Fitting a minibinder to a DSBA-like thioredoxin domain

A phenylalanine sits in a loop of our target, a bacterial DSBA-like thioredoxin domain-containing protein, and two helices of a 94-residue minibinder gather around its ring. Beside it run a largely hydrophobic helix and an acidic patch. Every structure and outcome here is a model prediction, and experiments might show something different.

Here is the target: MVAVLNLASIADIFSVMNIDFKNPTIKFYFSFQCPYSYMTWEMLKSLLSNKVSVAPIEIGLFSQSNSKYNYQDIWAEPRWNRLIKDAAKLNIKITPPAKYVSGVTASRAIEAYGNINGIDYITSVFRGVFFSRIDISLQNALRLHLQSEGLDSSVLSTAIDQPETEKKANDQLLLWGHERIRTLPTVELNDERYCGFIDKSGLERFLRSELD

And here is the starting binder: SRSARELRPALNRLRRHVHRGELSVEQAEGVVAIARDDLMRVLATPGAEIDVDALAAQVRRMLSDIPGPTRDAIMRVVRQILEILRRFVRRLRS

That phenylalanine is target F21. All mutations are in the binder, and each trial is compared with the reference, meaning the best design so far.

We begin with N12L+E29K. Binder N12, in helix 1, hydrogen-bonds to the backbone of target N190, and E29, in helix 2, rests against target F21. This variant is predicted to bind about as tightly as the reference, which stays. Leucine trades the hydrogen bond for contact with target I19, while lysine only grazes the ring. The gains and losses may cancel.

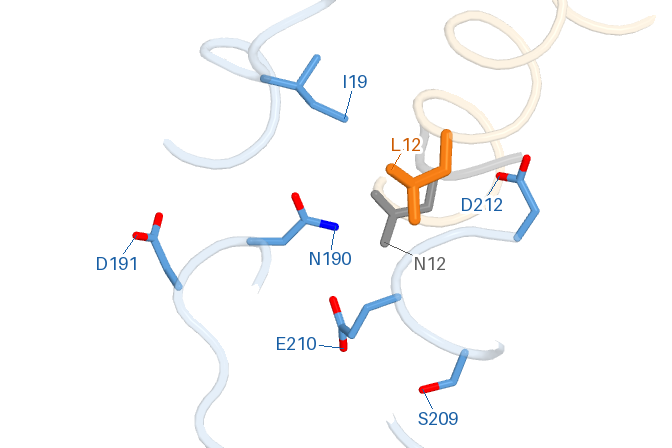
N12L is shown near target I19 and N190, with the old side chain gray, the new one orange and target residues blue. The close-ups each come from a single predicted structure, whose polar contacts are dashed; the description keeps to bonds found in a majority of the models.

Trial 2 revisits those contacts with N12Q+E29R. The modelled binder holds the target as before, and we keep the reference. Glutamine merely brushes target I19, and arginine brings positive charge close to target K22. Neither original contact seems essential.

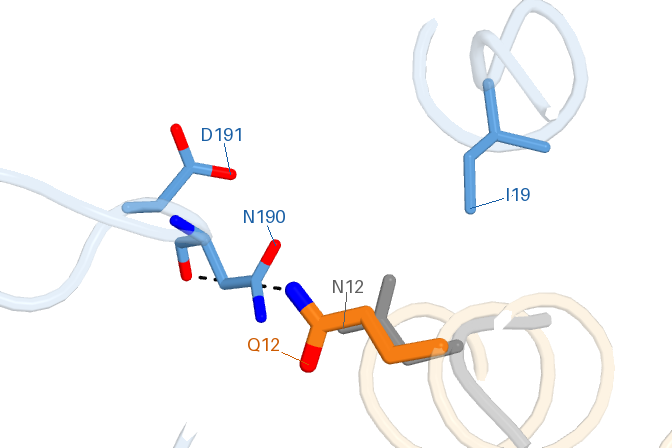
N12Q is shown with target I19, N190 and D191.

Next comes A4M+A28F. Binder A4, in helix 1, touches target D12, and A28, in helix 2, touches target F21. The prediction is a regression, so we drop the pair. Methionine reaches target V16 and phenylalanine still meets F21, but binder S1, R8 and L11 each lose contact with a partner. The added bulk may shift the binder, though we cannot say which mutation is responsible.

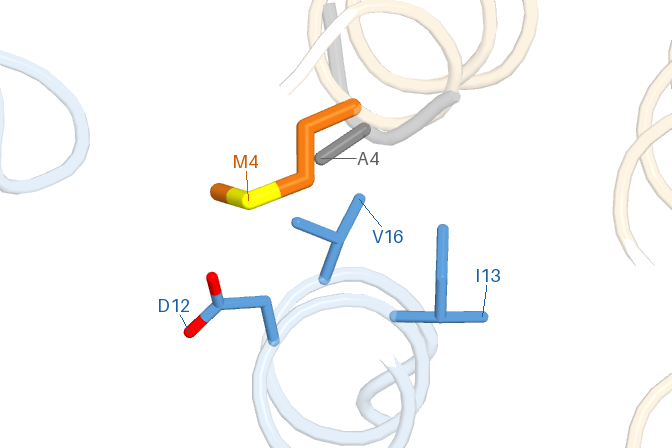
A4M is shown near target D12, I13 and V16, with the old binder laid onto the new pose.

Trial 4 is H19Y+F88I. Binder H19, in helix 1, hydrogen-bonds to the backbone of target K22 and touches N23 and P24. Binder F88, in helix 4, covers target S9, I10 and I13. Predicted binding is unchanged, and the reference stands. Tyrosine lies against target P24 and L211 and hydrogen-bonds to N190, while isoleucine retains only I13. A gain at one position could be masking a loss at the other.

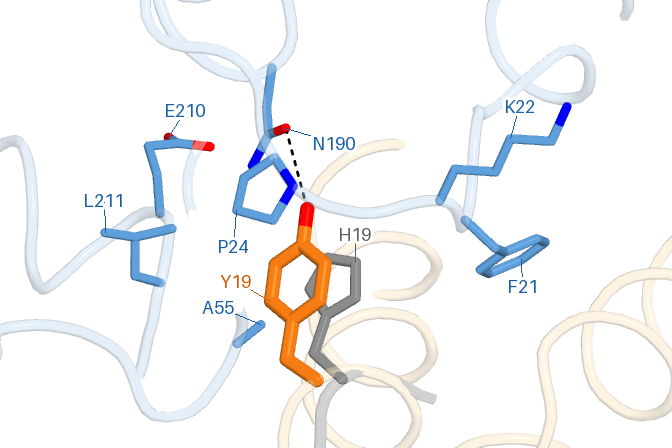
H19Y is shown among target P24, A55, N190 and L211.

Now take F88T+L92W, where binder L92, a helical turn beyond F88, touches target N6 and I10. The computed complex is about as tight as the reference, so neither mutation is kept. Threonine reaches only target I13, but tryptophan spreads over N6, S9, I10 and I13, hydrogen-bonding to N6 and S9. It plausibly covers the surface that phenylalanine vacates.

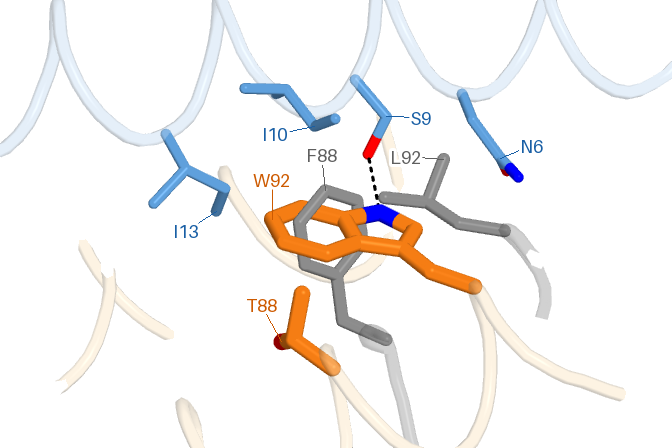
L92W and F88T are shown with target N6, S9, I10 and I13.

In R8V+E29D, we change E29, beside target F21, and helix 1's R8, which lies on target V16 and forms a salt bridge with D191. Expected affinity is much the same, and the reference remains. Valine keeps the V16 contact without the bridge, and aspartate hardly reaches F21. That bridge appears dispensable here, though a new hydrogen bond from binder R20 to the backbone of target D212 may compensate.

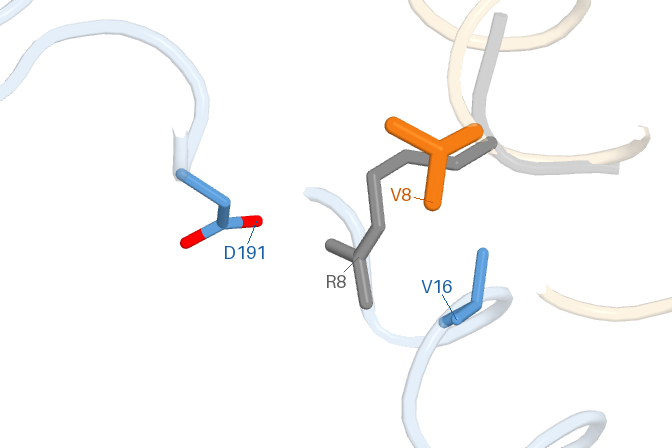
R8V is shown with target V16 and D191.

Trial 7 pairs R15Y+F88H. Binder R15, in helix 1, lies along target I19 and F21 and hydrogen-bonds to N190 and the D20 backbone, while F88 covers the target helix. The binder is predicted to hold on far more loosely, and we discard it. No reliable placement emerges, so there are no new contacts to read. Position 88 has already tolerated other residues, which casts suspicion on losing arginine's reach and hydrogen bonds, but histidine could also be at fault.

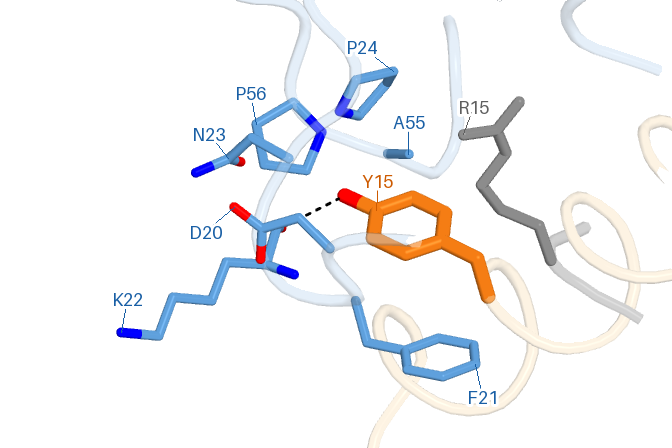
R15Y is shown beside the target loop from D20 to P24.

With R8H+L39Q, we alter the bridge to target D191 again, along with helix 2's L39, which rests on target F14. We see no predicted change, and keep the reference. Histidine hydrogen-bonds to D191 and still touches V16, and glutamine still meets F14. Both replacements seem to do enough of the old job.

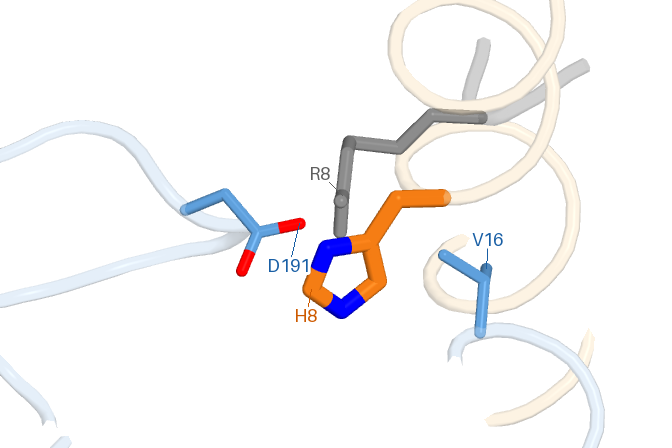
R8H is shown with target V16 and D191.

Trial 9 is R16K+H19Y. Binder R16, in helix 1, only skims target E210, and H19 contacts the loop from target K22 to P24. The prediction is a better binder, and this becomes the reference. Lysine lies against target E210 and D212 and hydrogen-bonds to the backbones of S209 and D212. Tyrosine meets target P24, A55 and L211 and hydrogen-bonds to N190. Together they probably fasten helix 1 to the target's C-terminus. Since the earlier H19Y came with F88I, we cannot divide the credit.

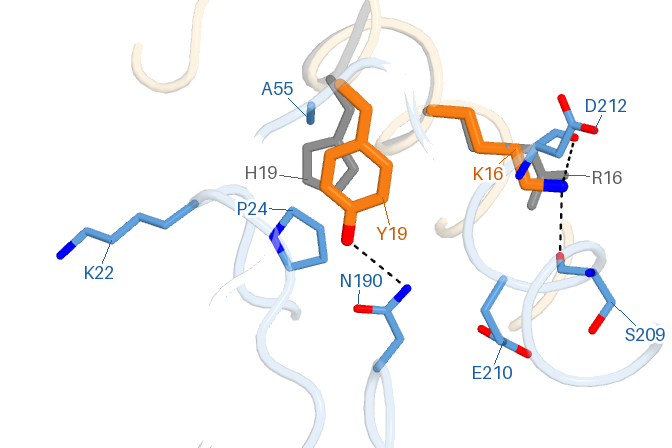
H19Y and R16K are shown with target P24, A55, N190, S209, E210 and D212.

Y19F+A35L removes the tyrosine hydroxyl that bonds to target N190 and enlarges helix 2's A35, which scarcely touches target M17. The modelled complex is less tight, so the reference holds. Phenylalanine keeps only target P24, and leucine makes no more of M17 than alanine does. The hydroxyl may position the ring against A55 and L211, although A35L could share the blame.

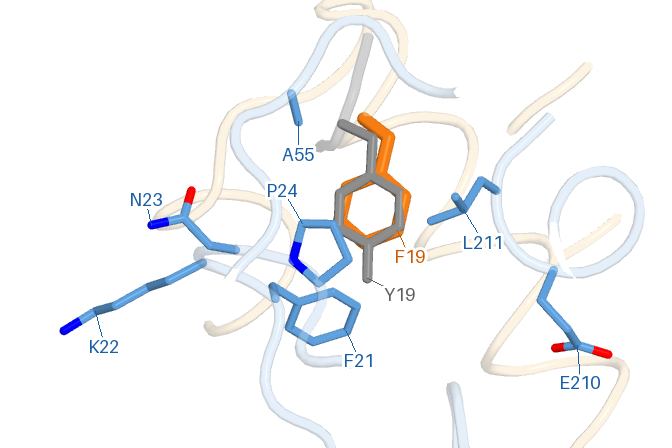
Y19F is shown near target P24, A55 and L211.

Trial 11 is L14R+R36Y. Binder L14, in helix 1, sits against target F21, and R36, in helix 2, lies across target F14 and M17. This variant is expected to bind far less tightly, and is set aside. The model cannot place it with confidence. A charge in the greasy surroundings of F21 is a plausible cause, but the tyrosine is not tested separately.

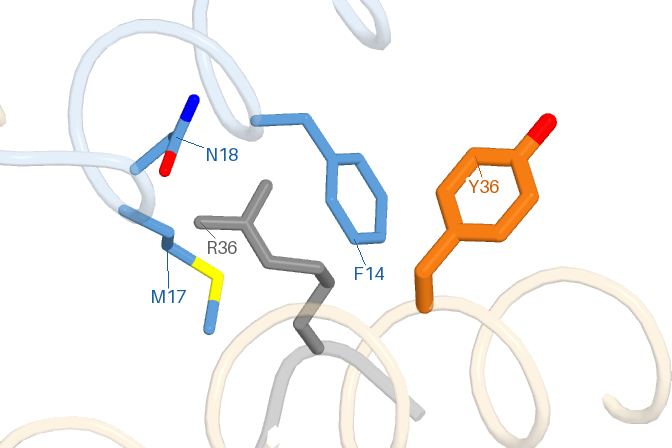
R36Y is shown with target F14, M17 and N18.

At the start of helix 1 we try S3I+A4R. Binder S3 just brushes target I13, and A4 touches target D12. Predicted binding tightens, and we adopt both. Isoleucine settles on target I13, while arginine lies over V16 and forms salt bridges with D191 and E192. Binder R8 also gains a bridge to target E210. Methionine at position 4 reaches V16 too, so charge may be what distinguishes arginine, though their companion mutations differ.

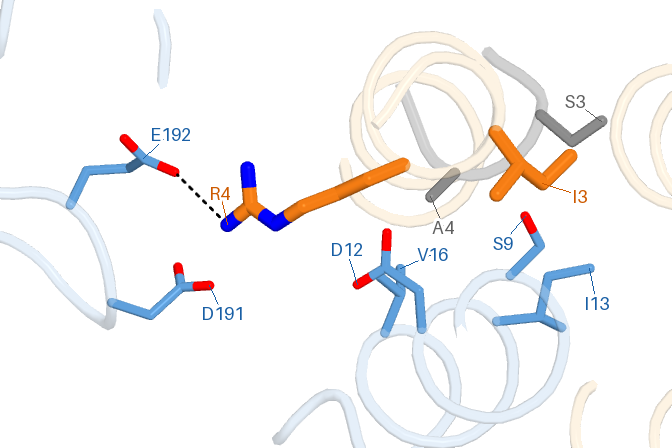
A4R and S3I are shown with target I13, V16, D191 and E192.

Trial 13 is N12Q+Y19H. Binder N12 now only grazes target I19, S209 and E210, while Y19 touches target N23, P24, A55 and L211 and bonds to N190. The prediction is a large regression, and the reference stays. Glutamine makes little contact. Histidine regains the K22 backbone but gives up L211 and N190, and binder R8 loses its bridges to target E192 and E210. With N12Q tolerated earlier, losing tyrosine is the likelier cause.

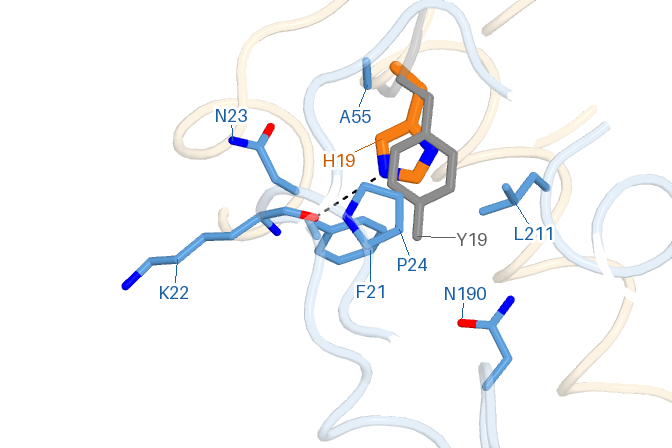
Y19H is shown with target K22, P24, A55, N190 and L211.

In P9R+V25E, helix 1's P9 has no lasting contact with the target, and helix 2's V25 touches target F21. The result is predicted to be a poorer binder, so we pass it over. Arginine finds no steady partner, and glutamate touches target F21 and K22. Meanwhile binder I3 leaves target I13, and R8 loses its bridge to D191. Replacing proline may reshape helix 1, or charge may suit the ring poorly, and the contacts do not settle which.

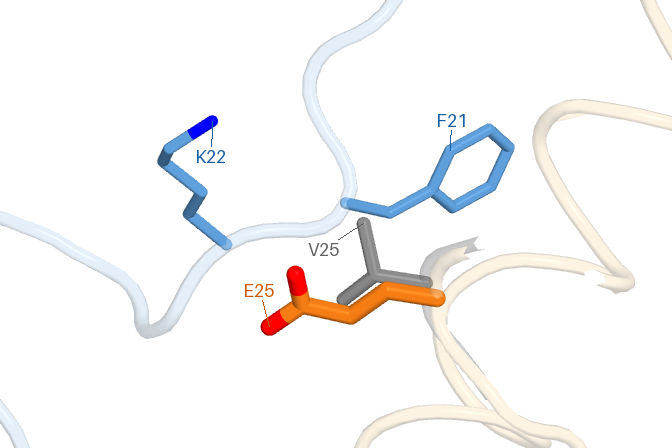
V25E is shown with target F21 and K22.

Trial 15 is N12V+F88L, changing the lightly engaged N12 and the ring over target S9, I10 and I13. The computed complex is tighter, and it becomes the reference. Valine rests against target E210, leucine keeps I13, and binder R36 gains a hydrogen bond to target N18. Smaller side chains may let the helices seat better, but similar swaps, N12L and F88I, appear in earlier ties, so the explanation is uncertain.

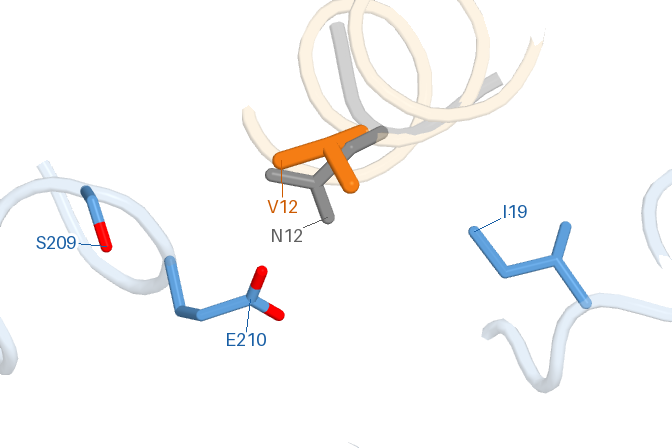
N12V is shown with target I19, S209 and E210.

The best design is therefore S3I+A4R+N12V+R16K+H19Y+F88L, with a confidently modelled interface and much stronger predicted binding than the start: SRIRRELRPALVRLRKHVYRGELSVEQAEGVVAIARDDLMRVLATPGAEIDVDALAAQVRRMLSDIPGPTRDAIMRVVRQILEILRRLVRRLRS

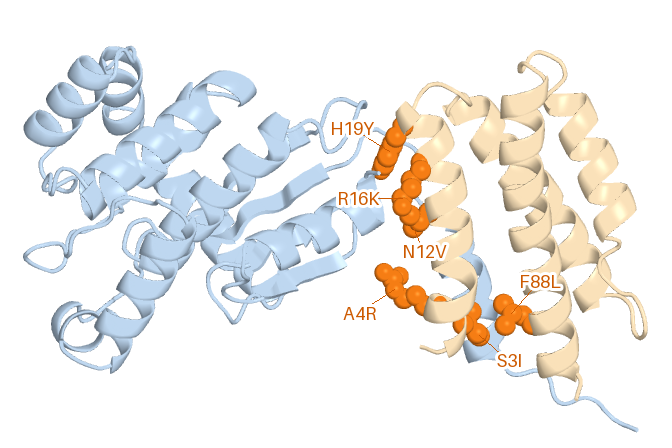
The final complex is shown with the target pale blue, the binder pale orange and the changed side chains as orange spheres.

So what does this target want? The predictions favor a hydrophobic core, with binder L14, V25, A28 and V32 around target F21. Binder I3, L7, L11, L39, M40, L43, L85 and L88 cover the target helix from I10 to M17. Toward the acidic patch and nearby loops, they favor long, positive side chains: binder R4 and R8 at target D191 and E192, R15 at the D20 backbone and E210, and K16 at the C-terminus. Position 19 appears to want tyrosine, with its ring against target P24, A55 and L211 and its hydroxyl at N190.

Binder positions 12, 29 and 88 look more forgiving, with valine at 12 and leucine at 88 in the favored combination. The predictions argue against replacing Y19 or R15, putting charge at 14 or 25, and adding bulk at 28, 35 or 36, though each warning rests on mutations made in pairs.